# Side-chain swaps in a nanobody against a Lactobacillus polyferredoxin

A protein surface rich in lysine and glutamate poses a chemical problem: its charges are already well served by water, and a binder must compensate for any water it displaces. The site considered here, on a polyferredoxin from Lactobacillus (possibly a single domain of it), is such a surface. It is mostly helical, bordered by a strand and a loop, with small nonpolar patches among the charges.

Target sequence: MIKYNPGSYSATAKGMSGEIKVDLTVDETAIKDMNVDVSGESIMFGKMAGPHLKDEILAKQSPDVDAITGATTTSKAVIEATKEALNQAKK

Starting nanobody (VHH): QVQLQESGGGLVQAGGSLRLTCALSERNDSLYGLGWFRQPPGKEREFVASLRYFSGSTHYTDSVKGRFTISRDNAENTLYLQMNSLKTEDTAVYYCAASLSLNIDEVSDYDYWGQGTQVTVSS

The predicted pose of the binder on its target:
């Protein structure tokens, strides 16, 4: 089980049209909350990817989830930003 | 399918610098990572540096931290390795590589490879 330094961590990545930002809140063992800011993306890509990826990542407790069909670039930006934010949290 | 082509290798004296270039045949948003690896004489290929495709975050093996810089130019689909303060132990064939995997720090994480460019550091 991966252990974290409790706190809040953020990272950004370039999406399809704009910048993606992911904010994580972790305790010692788990991602407790996540915010995915896709406001720089088009409404179509952002609305498809953000909420779904958040739900999948929280359920799996891992950034290693499938990209959303039709929003591949936005999805991969969110996934990569999540991995980066988690790396900041790891002991 | 991405094709990778390295250039910029050569012979250089210890303490010198080289800049390696890796041309990618196309932008590929299926990639998660780009990396440089090296194979010293008589040894297995080893990790040098990696760069996350979307965030731009960089990682380095300990022996090159502070001396090597990985970067890229998205407009030119080009990956670079700036190598400063070169040592004789940096002598190796250098490979650029591209990964479809979220993990980007090991040889097994990479799917596409260049042919390699020789770097020789003389004392």
């Amino acid at each position: 089980m991966i252990k974290y330094n409790p706190g809040s961590y953020s990272a950004t990545a370039k999406g399809m049209s704009g910048e993606i930002k992911v904010d994580l809140t972790v305790d010692e063992t788990a991602i407790k909350d996540m915010n995915v800011d896709v406001s720089g993306e088009s409404i179509m890509f952002g609305k498809m990817a953000g909420p779904h990826l958040k739900d999948e990542i929280l359920a799996k407790q891992s950034p290693d989830v499938d990209a959303i069909t039709g929003a591949t670039t936005t999805s991969k930006a969110v996934i990569e930003a999540t991995k980066e934010a988690l790396n900041q949290a790891k002991k | 399918q991405v094709q990778l082509q390295e250039s910029g290798g050569g012979l250089v004296q210890a303490g010198g610098s080289l800049r390696l270039t890796c041309a990618l045949s196309e932008r590929n948003d299926s990639l998660y990572g780009l990396g440089w690896f090296r194979q010293p004489p008589g040894k297995e290929r080893e990790f040098v540096a990696s760069l996350r495709y979307f965030s731009g975050s960089t990682h380095y093996t300990d022996s090159v931290k502070g001396r090597f810089t990985i970067s890229r130019d998205n407009a030119e689909n080009t990956l670079y390795l700036q190598m400063n303060s070169l040592k004789t132990e940096d002598t190796a064939v250098y490979y650029c590589a591209a990964s479809l995997s979220l993990n980007i720090d090991e040889v097994s994480d990479y799917d596409y490879w260049g042919q390699g460019t020789q770097v020789t550091v003389s004392s």

Every structure and binding outcome below is computed, not measured. Numbering runs sequentially along each chain and follows no antibody scheme. All swaps are in the binder, and each variant is compared with the template, the best design up to that point.

## 1. S30E

S30E comes out about level with the template in the prediction and is not kept. This CDR1 position hydrogen-bonds to target K76 through the backbone with either residue, so the new charge adds no evident interaction.

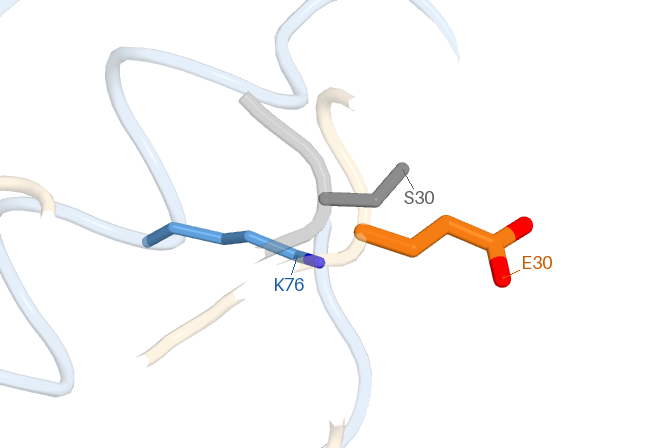
S30E beside target K76, with the old side chain in gray, the new one in orange and target residues in blue. These views use one predicted model apiece and draw its polar contacts as dashes; a bond that most other predictions lack is treated as absent in the text.

## 2. S30T+F54L

S30T+F54L comes out behind in the prediction, and the variant cannot be placed reliably on the target. In the template, F54 of CDR2 lies against target K76, A77 and E80, with backbone hydrogen bonds to K14 and E80. Leucine may cover this surface less well, but its effect cannot be separated from that of S30T.

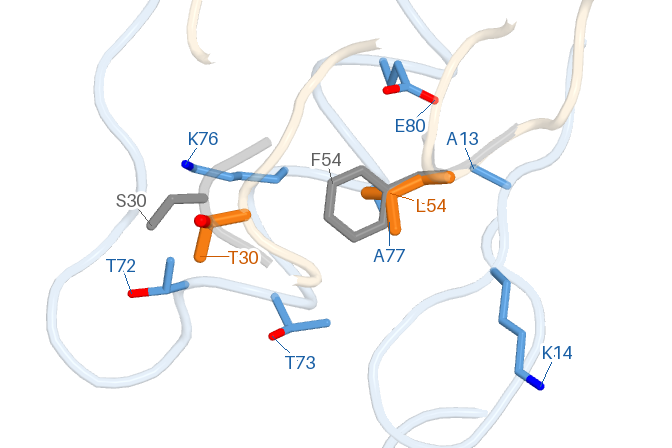
S30T+F54L laid onto the template's pose, near target K14, T73, K76, A77 and E80.

## 3. R52G

With R52G, the variant comes out ahead in the prediction and becomes the template. The CDR2 arginine rests on target E80 and forms a salt bridge with E84, whereas glycine only grazes E80. Elsewhere, binder S55 gains contact with E80 and L102 a backbone hydrogen bond to target K83. Removing a bulky side chain may let the loops settle closer, outweighing the lost ion pair.

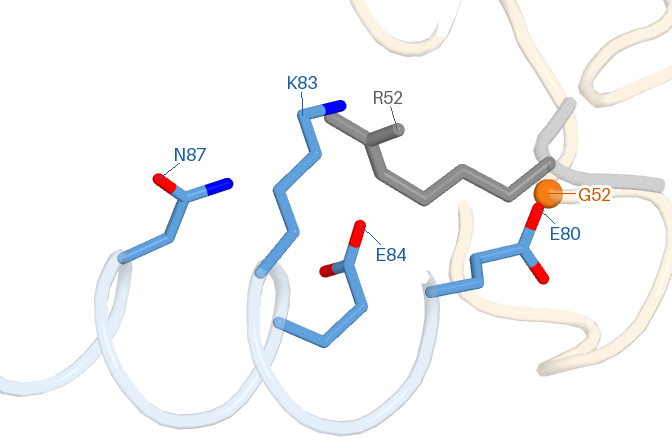
R52G with target E80, K83, E84 and N87.

## 4. F54T+S57D+L102F

The prediction puts F54T+S57D+L102F far behind, with no dependable binding geometry. Threonine removes the ring at 54, aspartate brings a negative charge to where CDR2's S57 hydrogen-bonds to target E84, and phenylalanine enlarges CDR3's contact with target P63, D64, I79 and K83. Any of these could be responsible.

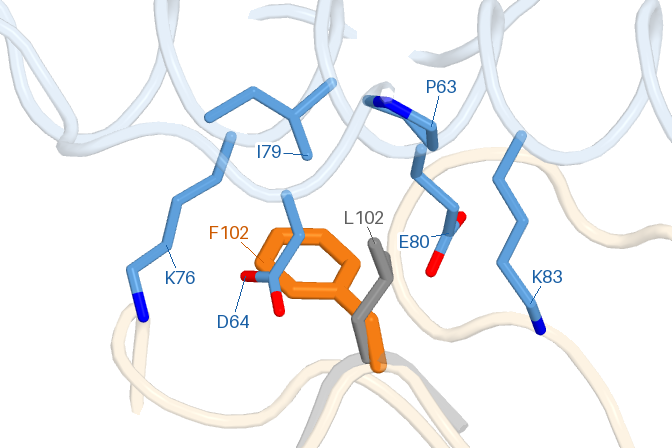
L102F laid onto the template's pose, among target P63, D64, I79 and K83.

## 5. S55T

S55T comes out ahead in the prediction and is carried forward. Threonine keeps this CDR2 position against target E80 and retains the backbone hydrogen bond, but loses serine's side-chain bond to E80 and its contact with target A13. The contacts do not explain the gain; the branched side chain may steady the loop.

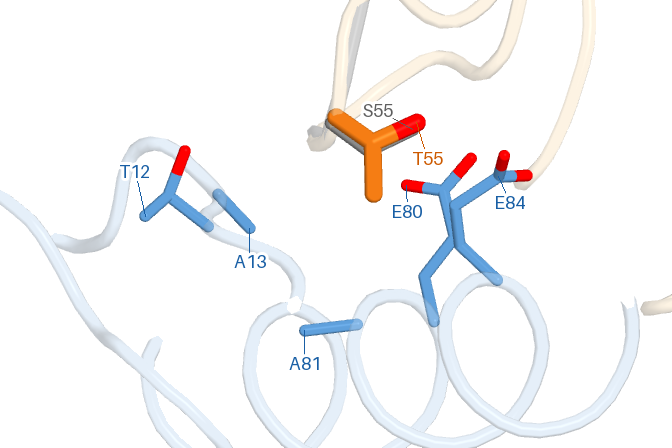
S55T with target A13, E80, A81 and E84.

## 6. F54Q

F54Q falls far behind in the prediction, leaving the complex uncertain. Glutamine could in principle make the same backbone bonds to target K14 and E80. The loss therefore points to the ring, whose flat face covers target A77 and the aliphatic stems of K76 and E80.

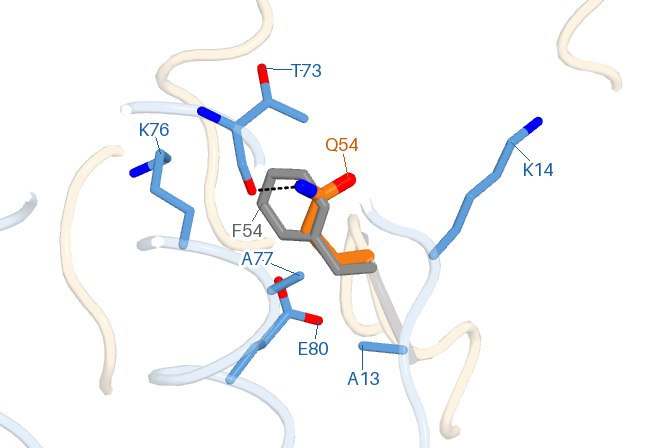
F54Q with target K14, K76, A77 and E80.

## 7. L102S

L102S also comes out far behind, and the prediction finds no convincing placement. The CDR3 leucine nestles among target P63, D64, I79, E80 and K83. Serine is probably too small and polar to fill this partly hydrophobic niche.

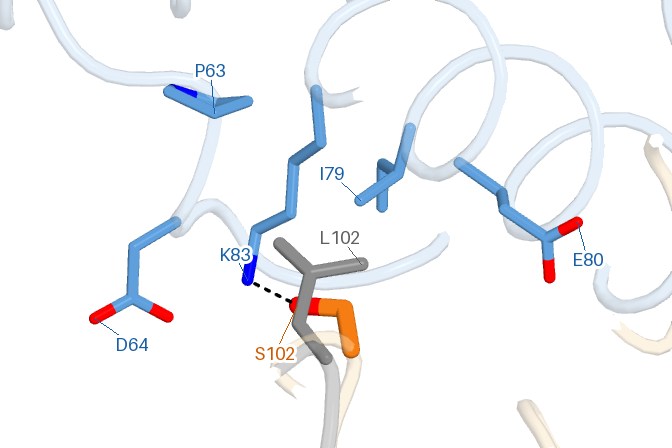
L102S among target P63, D64, I79, E80 and K83.

## 8. F54I

For F54I, the prediction is far behind the template, again without a trustworthy complex. Isoleucine is nonpolar, but it is shorter than phenylalanine and branches next to the backbone. Hydrophobicity alone thus seems insufficient over target K76, A77 and E80, and shape probably matters too.

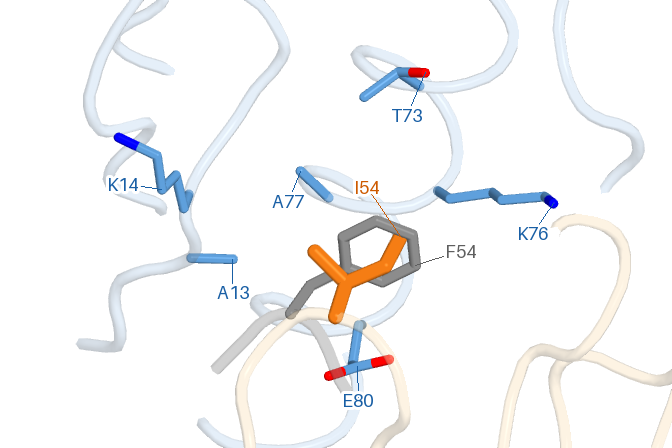
F54I with target K14, K76, A77 and E80.

## 9. S30E+Y53Q

Together, S30E+Y53Q come out ahead in the prediction, and both enter the template. Binder S30 has by now only marginal contact with target K76, and E30 restores the backbone hydrogen bond. In CDR2, Q53 keeps the tyrosine's backbone bond to target E80. S30E alone was neutral on an earlier template and Y53Q is not tested alone, so the credit cannot be divided.

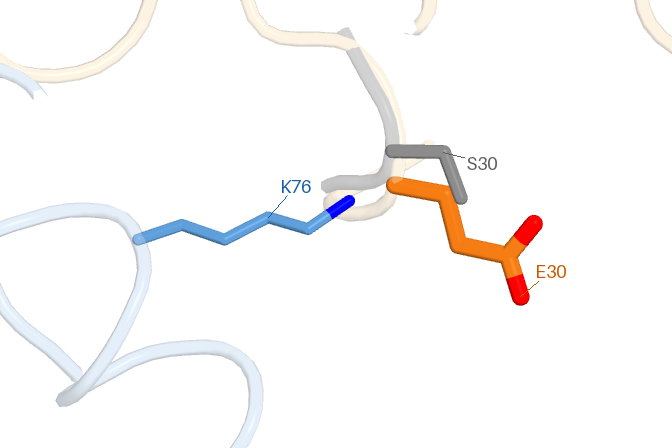
S30E beside target K76.

## 10. Y32H

Y32H leaves the variant behind in the prediction. The CDR1 tyrosine spans target K76, I79 and E80, while histidine hydrogen-bonds to E80 but no longer reaches I79. Binder T55 and N103 gain hydrogen bonds to target E80 and K83, respectively, and L102 loses its packing against K83. The added polar bonds apparently do not repay the lost nonpolar contact.

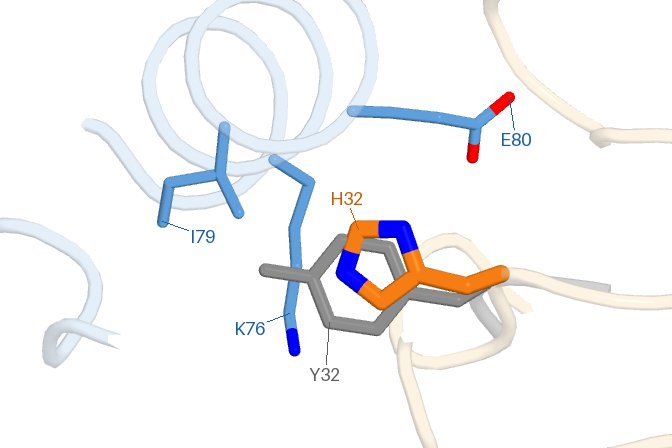
Y32H with target K76, I79 and E80.

## 11. L102F

On its own, L102F comes out far behind in the prediction and yields no reliable pose. The niche around target P63 and I79 may be too tight for a rigid ring. This swap could have been enough to account for variant 4, although that does not clear the others made there.

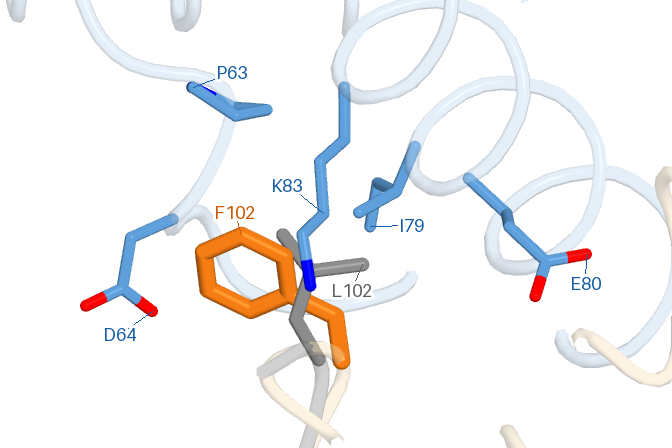
L102F among target P63, D64, I79, E80 and K83.

## 12. T55K+N103D

T55K+N103D lands far behind in the prediction, with its position on the target unresolved. Binder T55 sits close against target E80 and A81, where a long lysine may not fit despite the acidic surroundings. N103 in CDR3 only brushes target K83. This variant alone cannot show which swap is at fault.

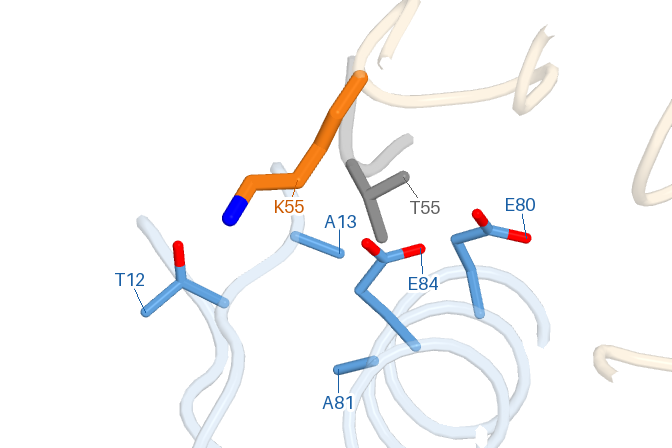
T55K with target A13, E80, A81 and E84.

## 13. L102N

The prediction places L102N far behind and gives no credible complex. Asparagine is near leucine in size, but would bring a polar amide against target P63 and I79. Taken with serine and phenylalanine, this suggests that the niche selects for both nonpolar character and shape.

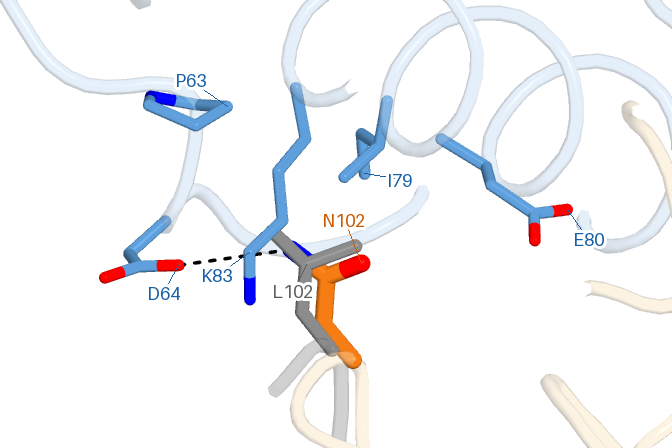
L102N among target P63, D64, I79, E80 and K83.

## 14. D29G+Y32V+Q53R

D29G+Y32V+Q53R comes out far behind in the prediction, and no arrangement is well supported. Glycine removes the CDR1 side chain that hydrogen-bonds to target T73, valine shortens the reach toward I79, and arginine adds bulk and charge where Q53 bonds to target E80 through the backbone. Their separate effects are unknown.

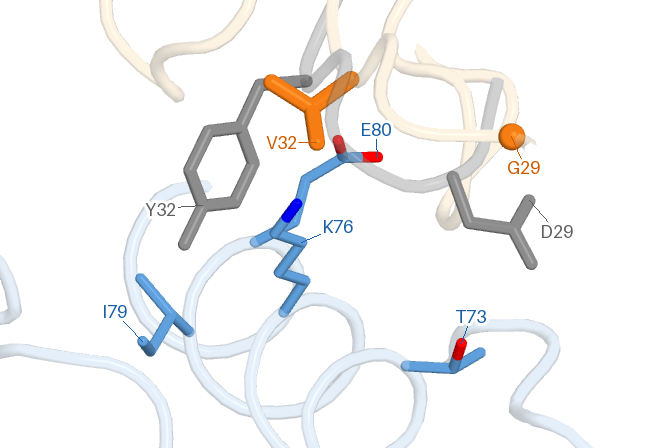
D29G+Y32V with target T73, K76, I79 and E80.

## 15. Y32L

With Y32L, the variant drops far behind in the prediction and cannot be positioned with any certainty. Leucine presumably cannot span target K76, I79 and E80 as tyrosine does. Histidine cost less, which is consistent with a preference for a flat ring here, ideally a large one.

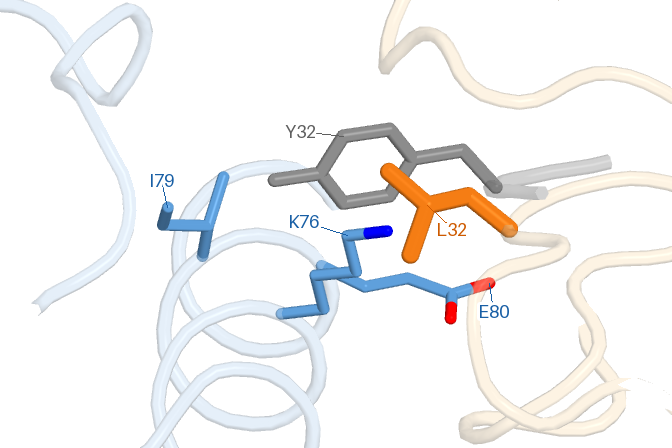
Y32L with target K76, I79 and E80.

## 16. D29E+F54Y+N103D

D29E+F54Y+N103D comes out ahead in the prediction and becomes the template. The longer E29 keeps the hydrogen bond to target T73 and also contacts T72. Y54 preserves the phenylalanine's interactions and extends to T73. D103 turns a glancing contact with target K83 into a salt bridge, and binder T55 gains a side-chain hydrogen bond to target E80.

No single swap can be credited. The presence of N103D here does, however, make T55K the likelier cause of the loss in variant 12.

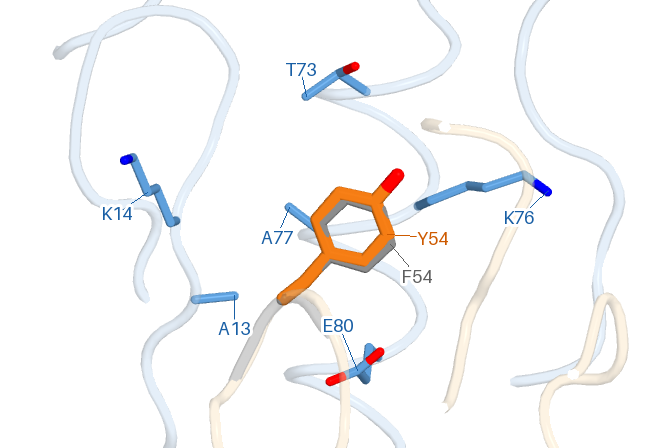
F54Y with target K14, T73, K76, A77 and E80.

## 17. E30N+Y54T+D103Q

In the prediction, E30N+Y54T+D103Q comes out far behind, without a dependable pose. The neutral amides give up the template's salt bridges from binder E30 to target K76 and from D103 to K83. Threonine removes the ring at 54, whose loss was costly before, so the value of the charges cannot be judged separately.

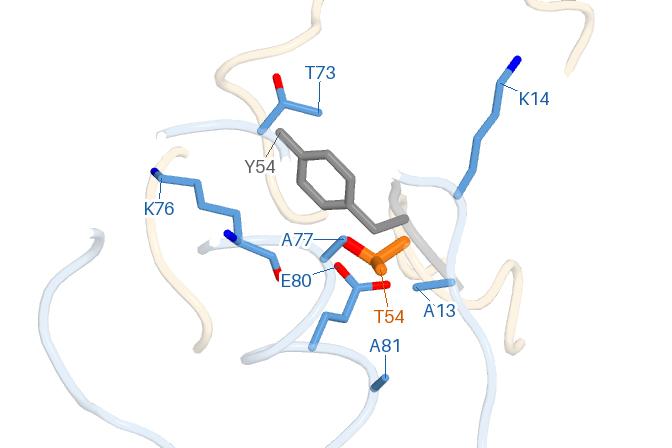
Y54T laid onto the template's pose, near target K14, T73, K76, A77 and E80.

## The resulting design

The best design is variant 16, which carries D29E+S30E+R52G+Y53Q+F54Y+S55T+N103D. It comes out far ahead of the starting nanobody in the prediction, and its interface is modelled with confidence.

Final sequence: QVQLQESGGGLVQAGGSLRLTCALSERNEELYGLGWFRQPPGKEREFVASLGQYTGSTHYTDSVKGRFTISRDNAENTLYLQMNSLKTEDTAVYYCAASLSLDIDEVSDYDYWGQGTQVTVSS

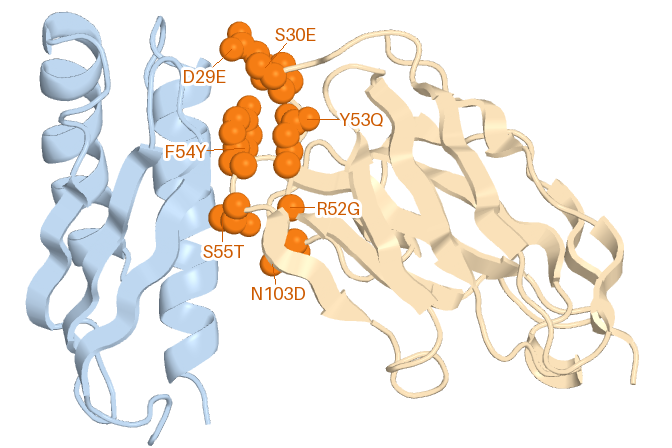
The final complex, with the target in pale blue, the binder in pale orange and side chains that differ from the start as orange spheres.

## What the predictions favor

The predictions favor close nonpolar packing on the helical stretch from target K76 to K83, carried by binder positions 32, 54 and 102. Position 54 suits phenylalanine or tyrosine, lying over target K76, A77 and E80 while its backbone pairs with K14. Position 32 suits tyrosine, which reaches target I79. Position 102 suits leucine, fitted against target P63 and I79.

Around this core, glycine is favored over arginine at binder position 52, and threonine over serine at 55. The best design also has acidic residues at 29, 30 and 103, facing target T73, K76 and K83, along with Q53 and an S57 that hydrogen-bonds to target E84, although their individual contributions are unresolved.

The swaps to avoid are those that remove the rings at 32 and 54, put a polar or aromatic residue at 102, or, less certainly, place lysine at 55. Even on this charged surface, the predictions suggest that a hydrogen bond or salt bridge is not worth a poorer fit.